# Fitting a nanobody to a helix and a strand edge

The target, a DUF3630 domain-containing protein from Acidobacteriota, poses a twofold chemical problem. A helix exposes greasy side chains that need covering, while the neighbouring loop and strands offer backbone groups that need hydrogen-bond partners. All structures and outcomes here are computed predictions, and none has been measured.

Target sequence: MNSLRRFEILIPLQFNDGTEVSDDLISDALLEIVGEFGALSYYPNSVQGRWTNEDTVYIDRNSKIVIDIQNTPENIQWMRDYKARWKEKLDQLDLWLISYEIDVF

Starting nanobody: QVQLQESGGGLVQAGGSLRLSCAASGNIDSGTLMGWYRQAPGKEREFVAGIIGVFTLYADSVKGRFTISRDNAKNTVYLQMNSLKPEDTAVYYCAATRGSPRSGYWGQGTQVTVSS

Predicted complex (target, then binder):
Amino acid sequence: MNSLRRFEILIPLQFNDGTEVSDDLISDALLEIVGEFGALSYYPNSVQGRWTNEDTVYIDRNSKIVIDIQNTPENIQWMRDYKARWKEKLDQLDLWLISYEIDVF
Amino acid sequence: QVQLQESGGGLVQAGGSLRLSCAASGNIDSGTLMGWYRQAPGKEREFVAGIIGVFTLYADSVKGRFTISRDNAKNTVYLQMNSLKPEDTAVYYCAATRGSPRSGYWGQGTQVTVSS
Repeated sequence: MNSLRRFEILIPLQFNDGTEVSDDLISDALLEIVGEFGALSYYPNSVQGRWTNEDTVYIDRNSKIVIDIQNTPENIQWMRDYKARWKEKLDQLDLWLISYEIDVF
Repeated sequence: QVQLQESGGGLVQAGGSLRLSCAASGNIDSGTLMGWYRQAPGKEREFVAGIIGVFTLYADSVKGRFTISRDNAKNTVYLQMNSLKPEDTAVYYCAATRGSPRSGYWGQGTQVTVSS
């Protein structure tokens, strides 16, 4: 049996132009993961990014999805593909996705 | 510690309706997916419908026919199942899951049988 791998992905609450992402889009993003893996943890509005361009300060709001799934090449690839699809759907330059092996005692 | 108790299963003719209830004992936080899964004989358990935070989620096979709702005061989740089909026949499990289906709390299941 393979070890578990934790994936964490930030889902922005606004499009690149600053307009709000609809609840329906957020629901679709969650449903794809639950449909594939049967579970998830969701943390609404859990991370704020801050960046400055010249004299303007921008604040990004994000939610976070966490899943713990078998550490297999197939699951890693599925999450890479998920990131690519949702980057496009959310009109983002990039989506933050990280993962790491975990031990569950 | 959370315990989940399902009720409302039974036998119904195709086209009929059933309402499932899942009462939880204990605290369930807003980051937890609480909802319903089902398993037909010889098949893998599949997600049906769930609530996480303010979002309701439905598998494509049940959209428009099933409605999930929550009564926070009673710590209970309901699944209204309309326009039932023989394909909906399964044991329905209530679950409160986080991160992985193996790390969640699961009810004992309630049988739903839809006859043609």

Numbering is sequential along each chain, not an antibody scheme. Mutations are always in the binder, and each mutant is compared with the working design, the best so far.

## 1. Leu57Ser and Gly99Asn

Leu57, in CDR2, rests on the target's helical Ser27 and Leu30. Gly99, in CDR3, hydrogen-bonds through its backbone to target Leu40, Ser41 and Asp68. In the model, the pair appears to compromise binding severely. No reliable pose emerges, and neither mutation can be singled out.

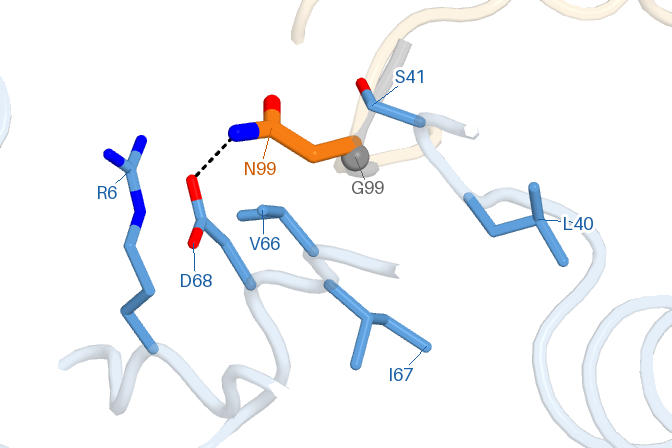
Gly99Asn near target Leu40, Ser41 and Asp68, with the old side chain gray, the new one orange and the target blue. Dashes in these pictures mark polar contacts in a single prediction; the description keeps to bonds found in a majority of the models.

## 2. Leu57Tyr and Pro101Val

Leu57 covers the helix, and CDR3's Pro101 touches target Ala39. Swap in both mutations and the predicted binder ends up far weaker. It has no trustworthy pose to explain why.

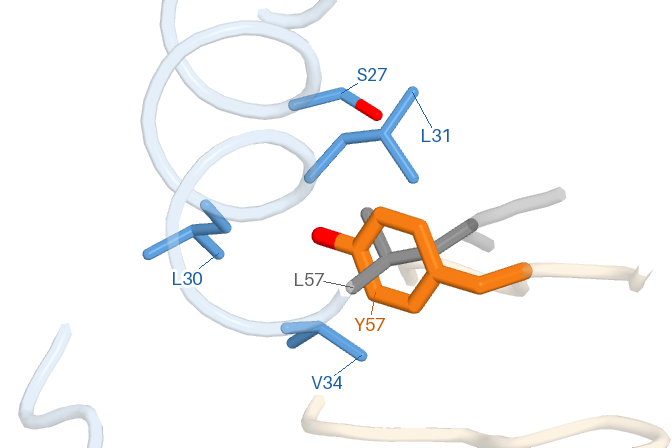
Leu57Tyr beside target Ser27, Leu30 and Leu31.

## 3. Leu33Glu and Leu57Glu

CDR1's Leu33 contacts target Val34, on the helix that Leu57 also touches. The double-glutamate sequence is predicted to bind much more loosely. Its placement is uncertain, but burying carboxylates against hydrocarbon is probably costly.

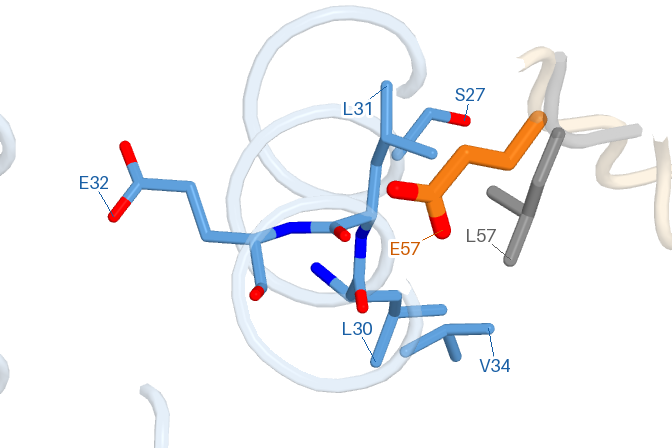
Leu57Glu overlaid on the earlier pose, near target Leu30, Leu31 and Val34.

## 4. Gly99Thr

Gly99 offers the target only backbone. For predicted binding, threonine is inconsequential, so the working design stands. Thr99 contacts target Val66, Ile67 and Asp68 and keeps backbone bonds to Ser41 and Asp68, while binder Arg98 takes over the Leu40 bond. Evidently a side chain can fit here.

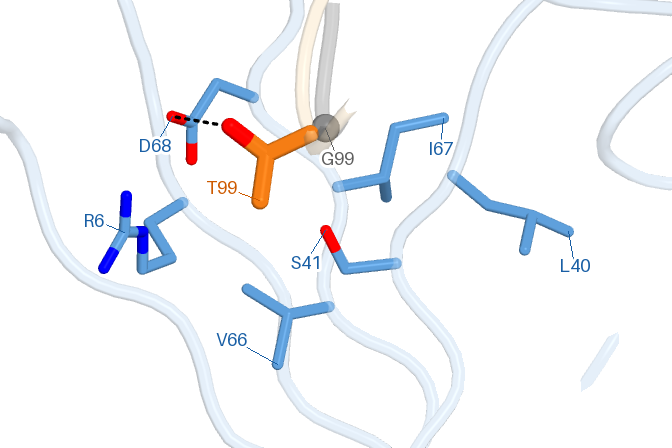
Gly99Thr among target Ser41, Val66, Ile67 and Asp68.

## 5. Thr56Gln and Leu57Trp

CDR2's Thr56 grazes target Ser27, which Leu57 also contacts. This mutant's computed affinity probably sinks below the working design's. Gln56 makes no lasting contact, while Trp57 hydrogen-bonds to Ser27 and covers Leu30 and Leu31. However, framework residues Tyr37 and Phe47 lose target Gly38 and Leu31, respectively, so the bulky ring may displace the binder.

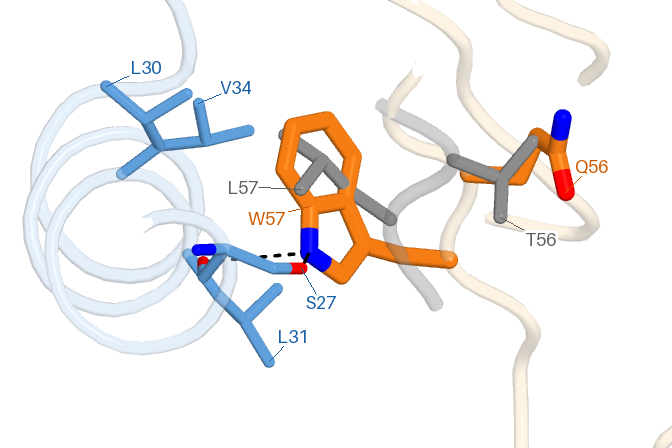
Leu57Trp and Thr56Gln by target Ser27, Leu30 and Leu31.

## 6. Phe55Arg and Gly99Leu

CDR2's Phe55 nestles among target Asp23, Ile26, Leu30 and Tyr42, while Gly99 bonds to the strands. In the model, the pair appears to damage binding badly. Without a dependable pose, the cause stays open.

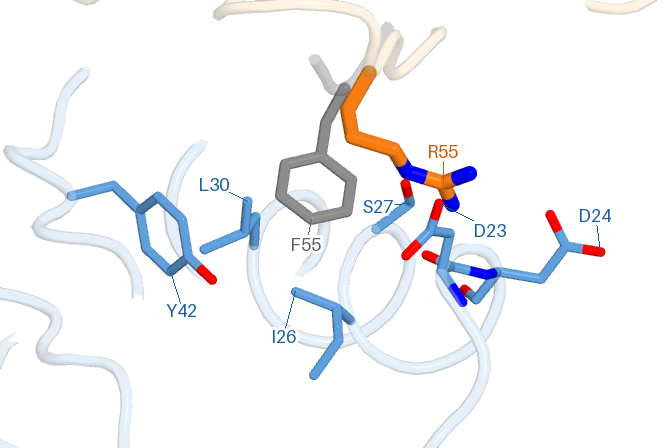
Phe55Arg overlaid on the earlier pose, near target Asp23, Ile26 and Tyr42.

## 7. Arg98Val

CDR3's Arg98 hydrogen-bonds to target Tyr43. Swap in valine and predicted binding ends up much like the working design's, which is retained. Val98 only brushes Leu40 and Ser41, suggesting that arginine's bond contributes little.

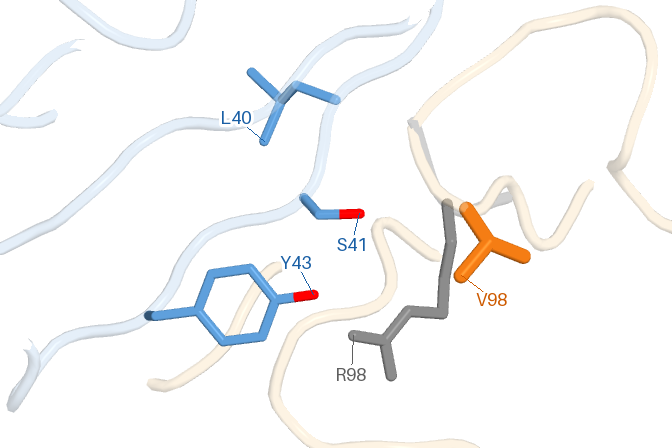
Arg98Val beside target Leu40, Ser41 and Tyr43.

## 8. Pro101Val

Pro101 sits against Ala39 in the target's loop. The valine sequence is predicted to bind about as tightly, and is not adopted. Val101 touches Gly38 instead. That tolerance points to Leu57Tyr as the likely liability in mutant 2.

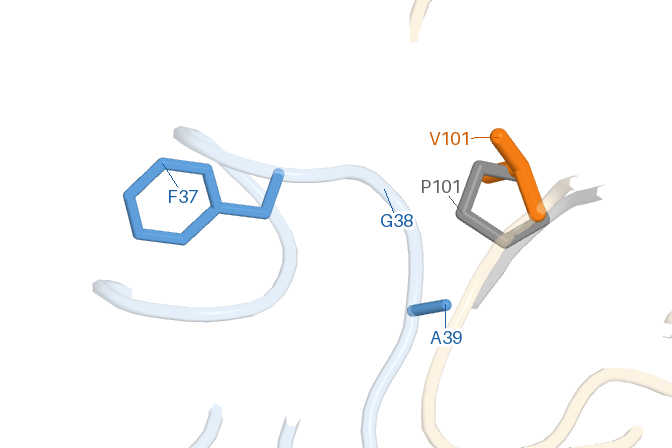
Pro101Val beside target Gly38 and Ala39.

## 9. Ser100Thr and Pro101Arg

Ser100 touches target Asp68, and Pro101 touches Ala39. For predicted binding, the pair makes little difference and is set aside. Thr100 adds a hydrogen bond to Asp68's backbone, Arg101 meets Gly38, and binder Ile52 reaches Leu40 and Ser41. Extra contacts need not bring a net gain.

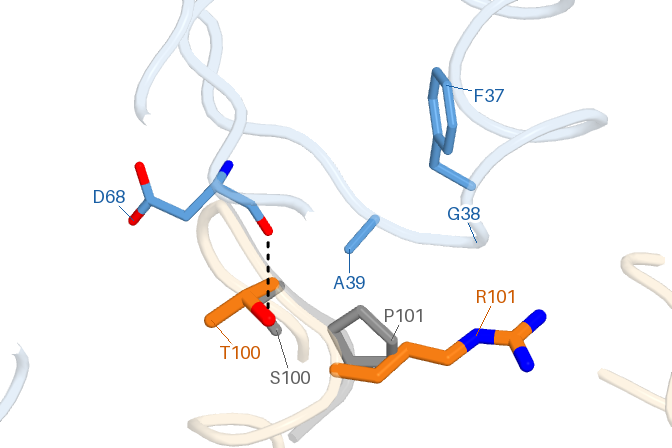
Ser100Thr and Pro101Arg near target Gly38, Ala39 and Asp68.

## 10. Phe55Ser

Phe55 spans the gap between the target's helix and Tyr42. The serine mutant's computed affinity probably falls below the working design's. Ser55 barely reaches Tyr42 and loses the helix, presumably leaving that hydrophobic surface uncovered.

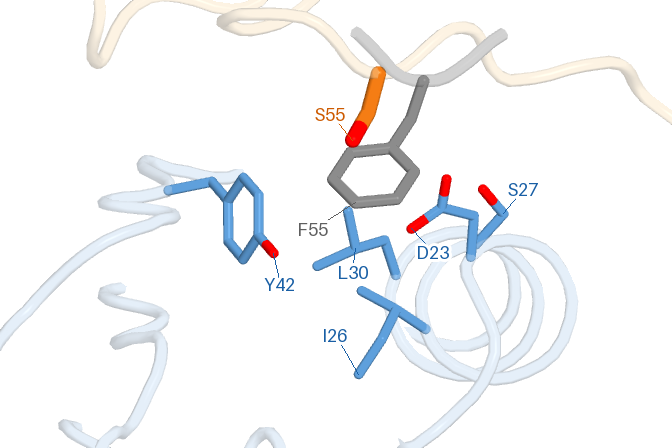
Phe55Ser among target Ile26, Leu30 and Tyr42.

## 11. Phe55Lys

Phe55's ring touches both acidic Asp23 and greasy side chains on the target. In the model, lysine appears neutral, and phenylalanine stays. Lys55 lies along Ile26, Leu30 and Tyr42, forms a salt bridge with Asp23 and hydrogen-bonds to Ser27. Its carbon chain plausibly replaces the ring, although binder Gly31 loses its backbone bond to Tyr42.

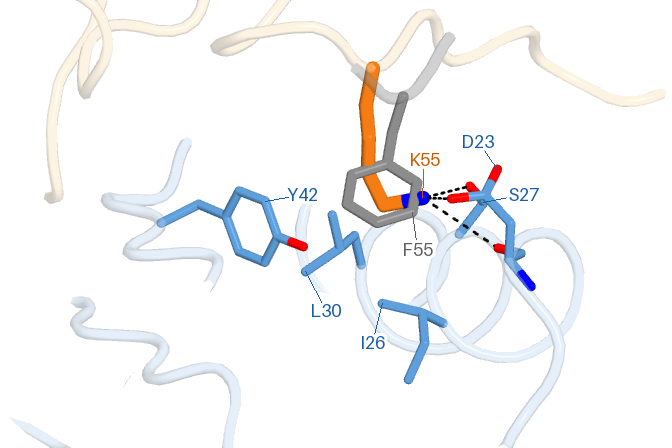
Phe55Lys among target Asp23, Ile26, Ser27 and Tyr42.

## 12. Gly99Phe

Gly99 bonds to target Leu40, Ser41 and Asp68 with no side chain to cover them. Swap in phenylalanine and the predicted binder ends up stronger, becoming the working design. Phe99 gives up the Leu40 bond, keeps the others, and lies against Arg6, Ser41, Val66 and Asp68. The broad ring probably covers this surface better than threonine does.

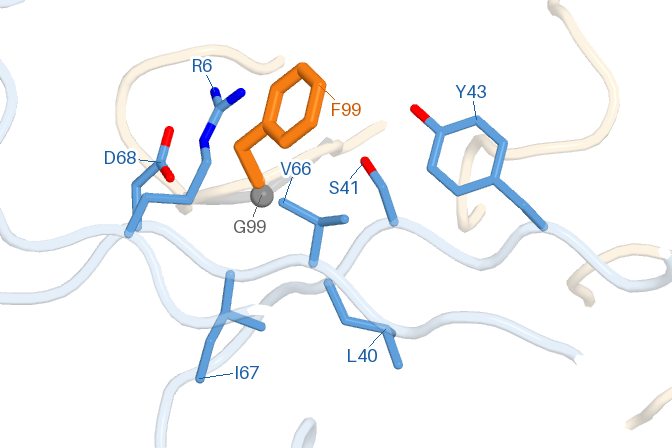
Gly99Phe against target Arg6, Ser41, Val66 and Asp68.

## 13. Gly31Asn and Arg98Gly

CDR1's Gly31 pairs its backbone with target Tyr42, while Arg98 now only skims Ala39, Leu40 and Ser41. The sequence with both mutations is predicted to bind more tightly and is carried forward. Asn31 adds another bond to Tyr42's backbone and touches Tyr43. Gly98 pairs with the backbone of Leu40 and Ser41, and binder Leu33 and Thr97 gain bonds to Leu40 and Gly38, respectively. Glycine may let the chains approach more closely, but the credit belongs to the pair.

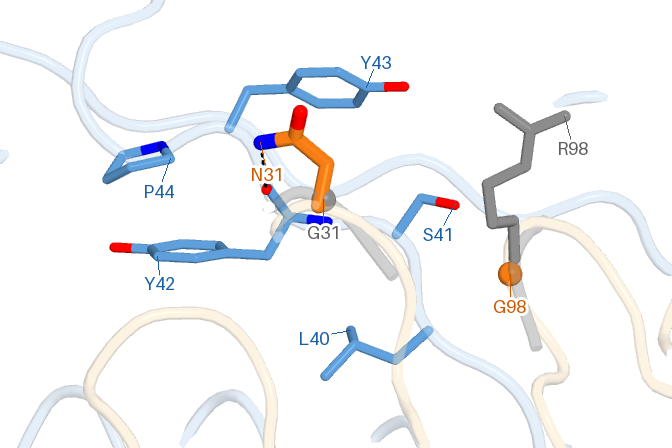
Gly31Asn and Arg98Gly along target Leu40, Ser41, Tyr42 and Tyr43.

## 14. Ser100Asn and Pro101Phe

Ser100 touches target Asp68, and Pro101 now touches Gly38 and Ala39. For predicted binding, the pair is beneficial, and both join the working design. Asn100 hydrogen-bonds to Asp68's backbone, and Phe101 rests on Gly38. Mutant 9 makes similar contacts without gaining, so contacts alone do not explain this.

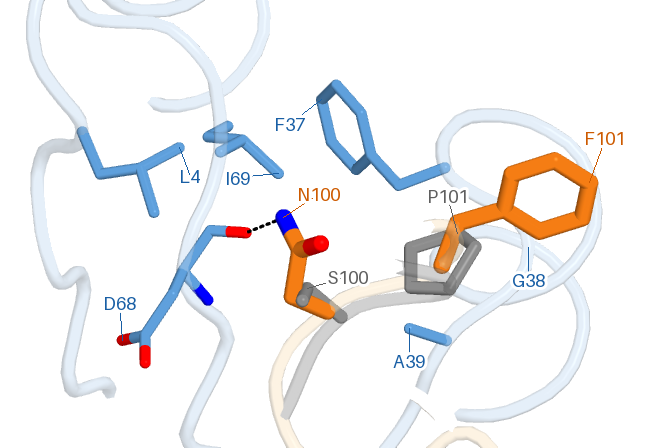
Ser100Asn and Pro101Phe near target Gly38, Ala39 and Asp68.

## 15. Leu57Gln

Leu57 still covers target Ser27 and Leu30. The glutamine mutant's computed affinity probably drops far below the working design's. No credible pose remains. Glutamine is similar in size but polar, so leucine's hydrophobicity probably matters, and mutants 2 and 5 suggest that larger rings cannot substitute.

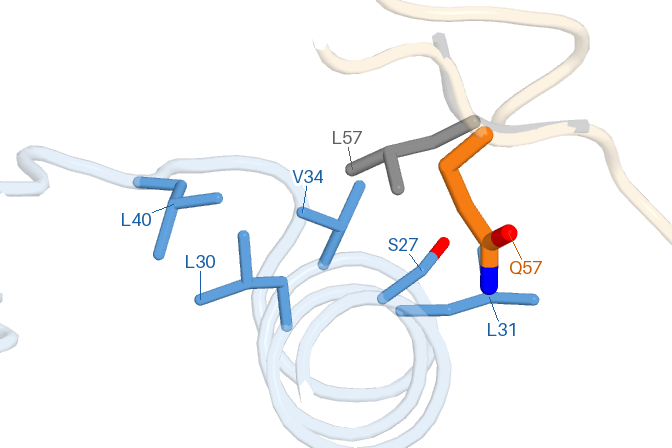
Leu57Gln overlaid on the earlier pose, near target Ser27 and Leu30.

## 16. Phe55Arg and Asn100Ser

Phe55 contacts the target's helix and Tyr42, while Asn100 bonds to Asp68's backbone. In the model, the pair appears to compromise binding severely. Arg55 forms a salt bridge with Asp23 but loses Leu30, and Ser100 barely contacts the target. Binder Asn31, Leu33 and Gly98 each lose a bond to target backbone. Arginine may fit this greasy gap less well than lysine, though it is never tested alone.

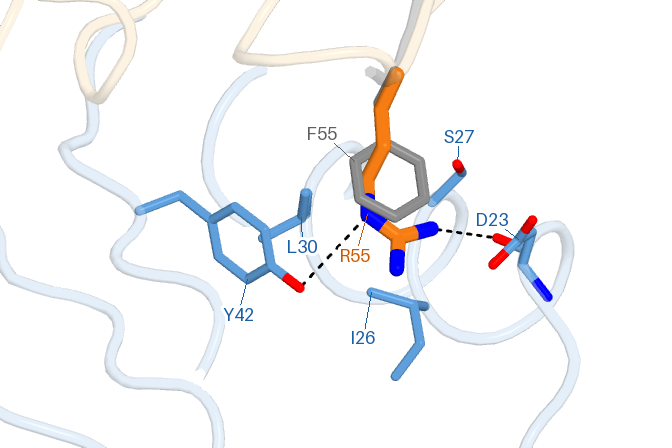
Phe55Arg among target Asp23, Ile26, Leu30 and Tyr42.

## What this target wants

The best design is mutant 14, which carries Gly31Asn, Arg98Gly, Gly99Phe, Ser100Asn and Pro101Phe. It is predicted to bind far better than the start, with a confidently modelled interface.

Final nanobody: QVQLQESGGGLVQAGGSLRLSCAASGNIDSNTLMGWYRQAPGKEREFVAGIIGVFTLYADSVKGRFTISRDNAKNTVYLQMNSLKPEDTAVYYCAATGFNFRSGYWGQGTQVTVSS

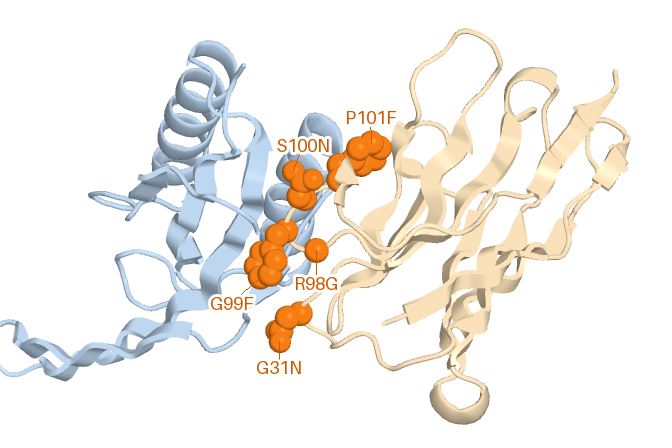
The final complex, with the target pale blue, the binder pale orange and the changed side chains as orange spheres.

On the target's helix, the predictions favor hydrophobic cover from binder Leu33, Phe47, Phe55 and Leu57. Position 57 tolerates change least, as every polar, charged or aromatic replacement accompanies a predicted loss. Position 55 seems to need enough hydrocarbon to cover Ile26, Leu30 and Tyr42, which phenylalanine or lysine supplies. Serine is best avoided there, and arginine is suspect.

Along target Gly38 to Tyr42, the predictions favor hydrogen bonds to the backbone, with binder Asn31 and Gly98 adopted together. They also favor an aromatic ring at 99, against target Arg6 and Val66, followed by Asn100 and Phe101 as a pair. Be wary of new side-chain bonds that come at the cost of helix coverage or backbone pairing.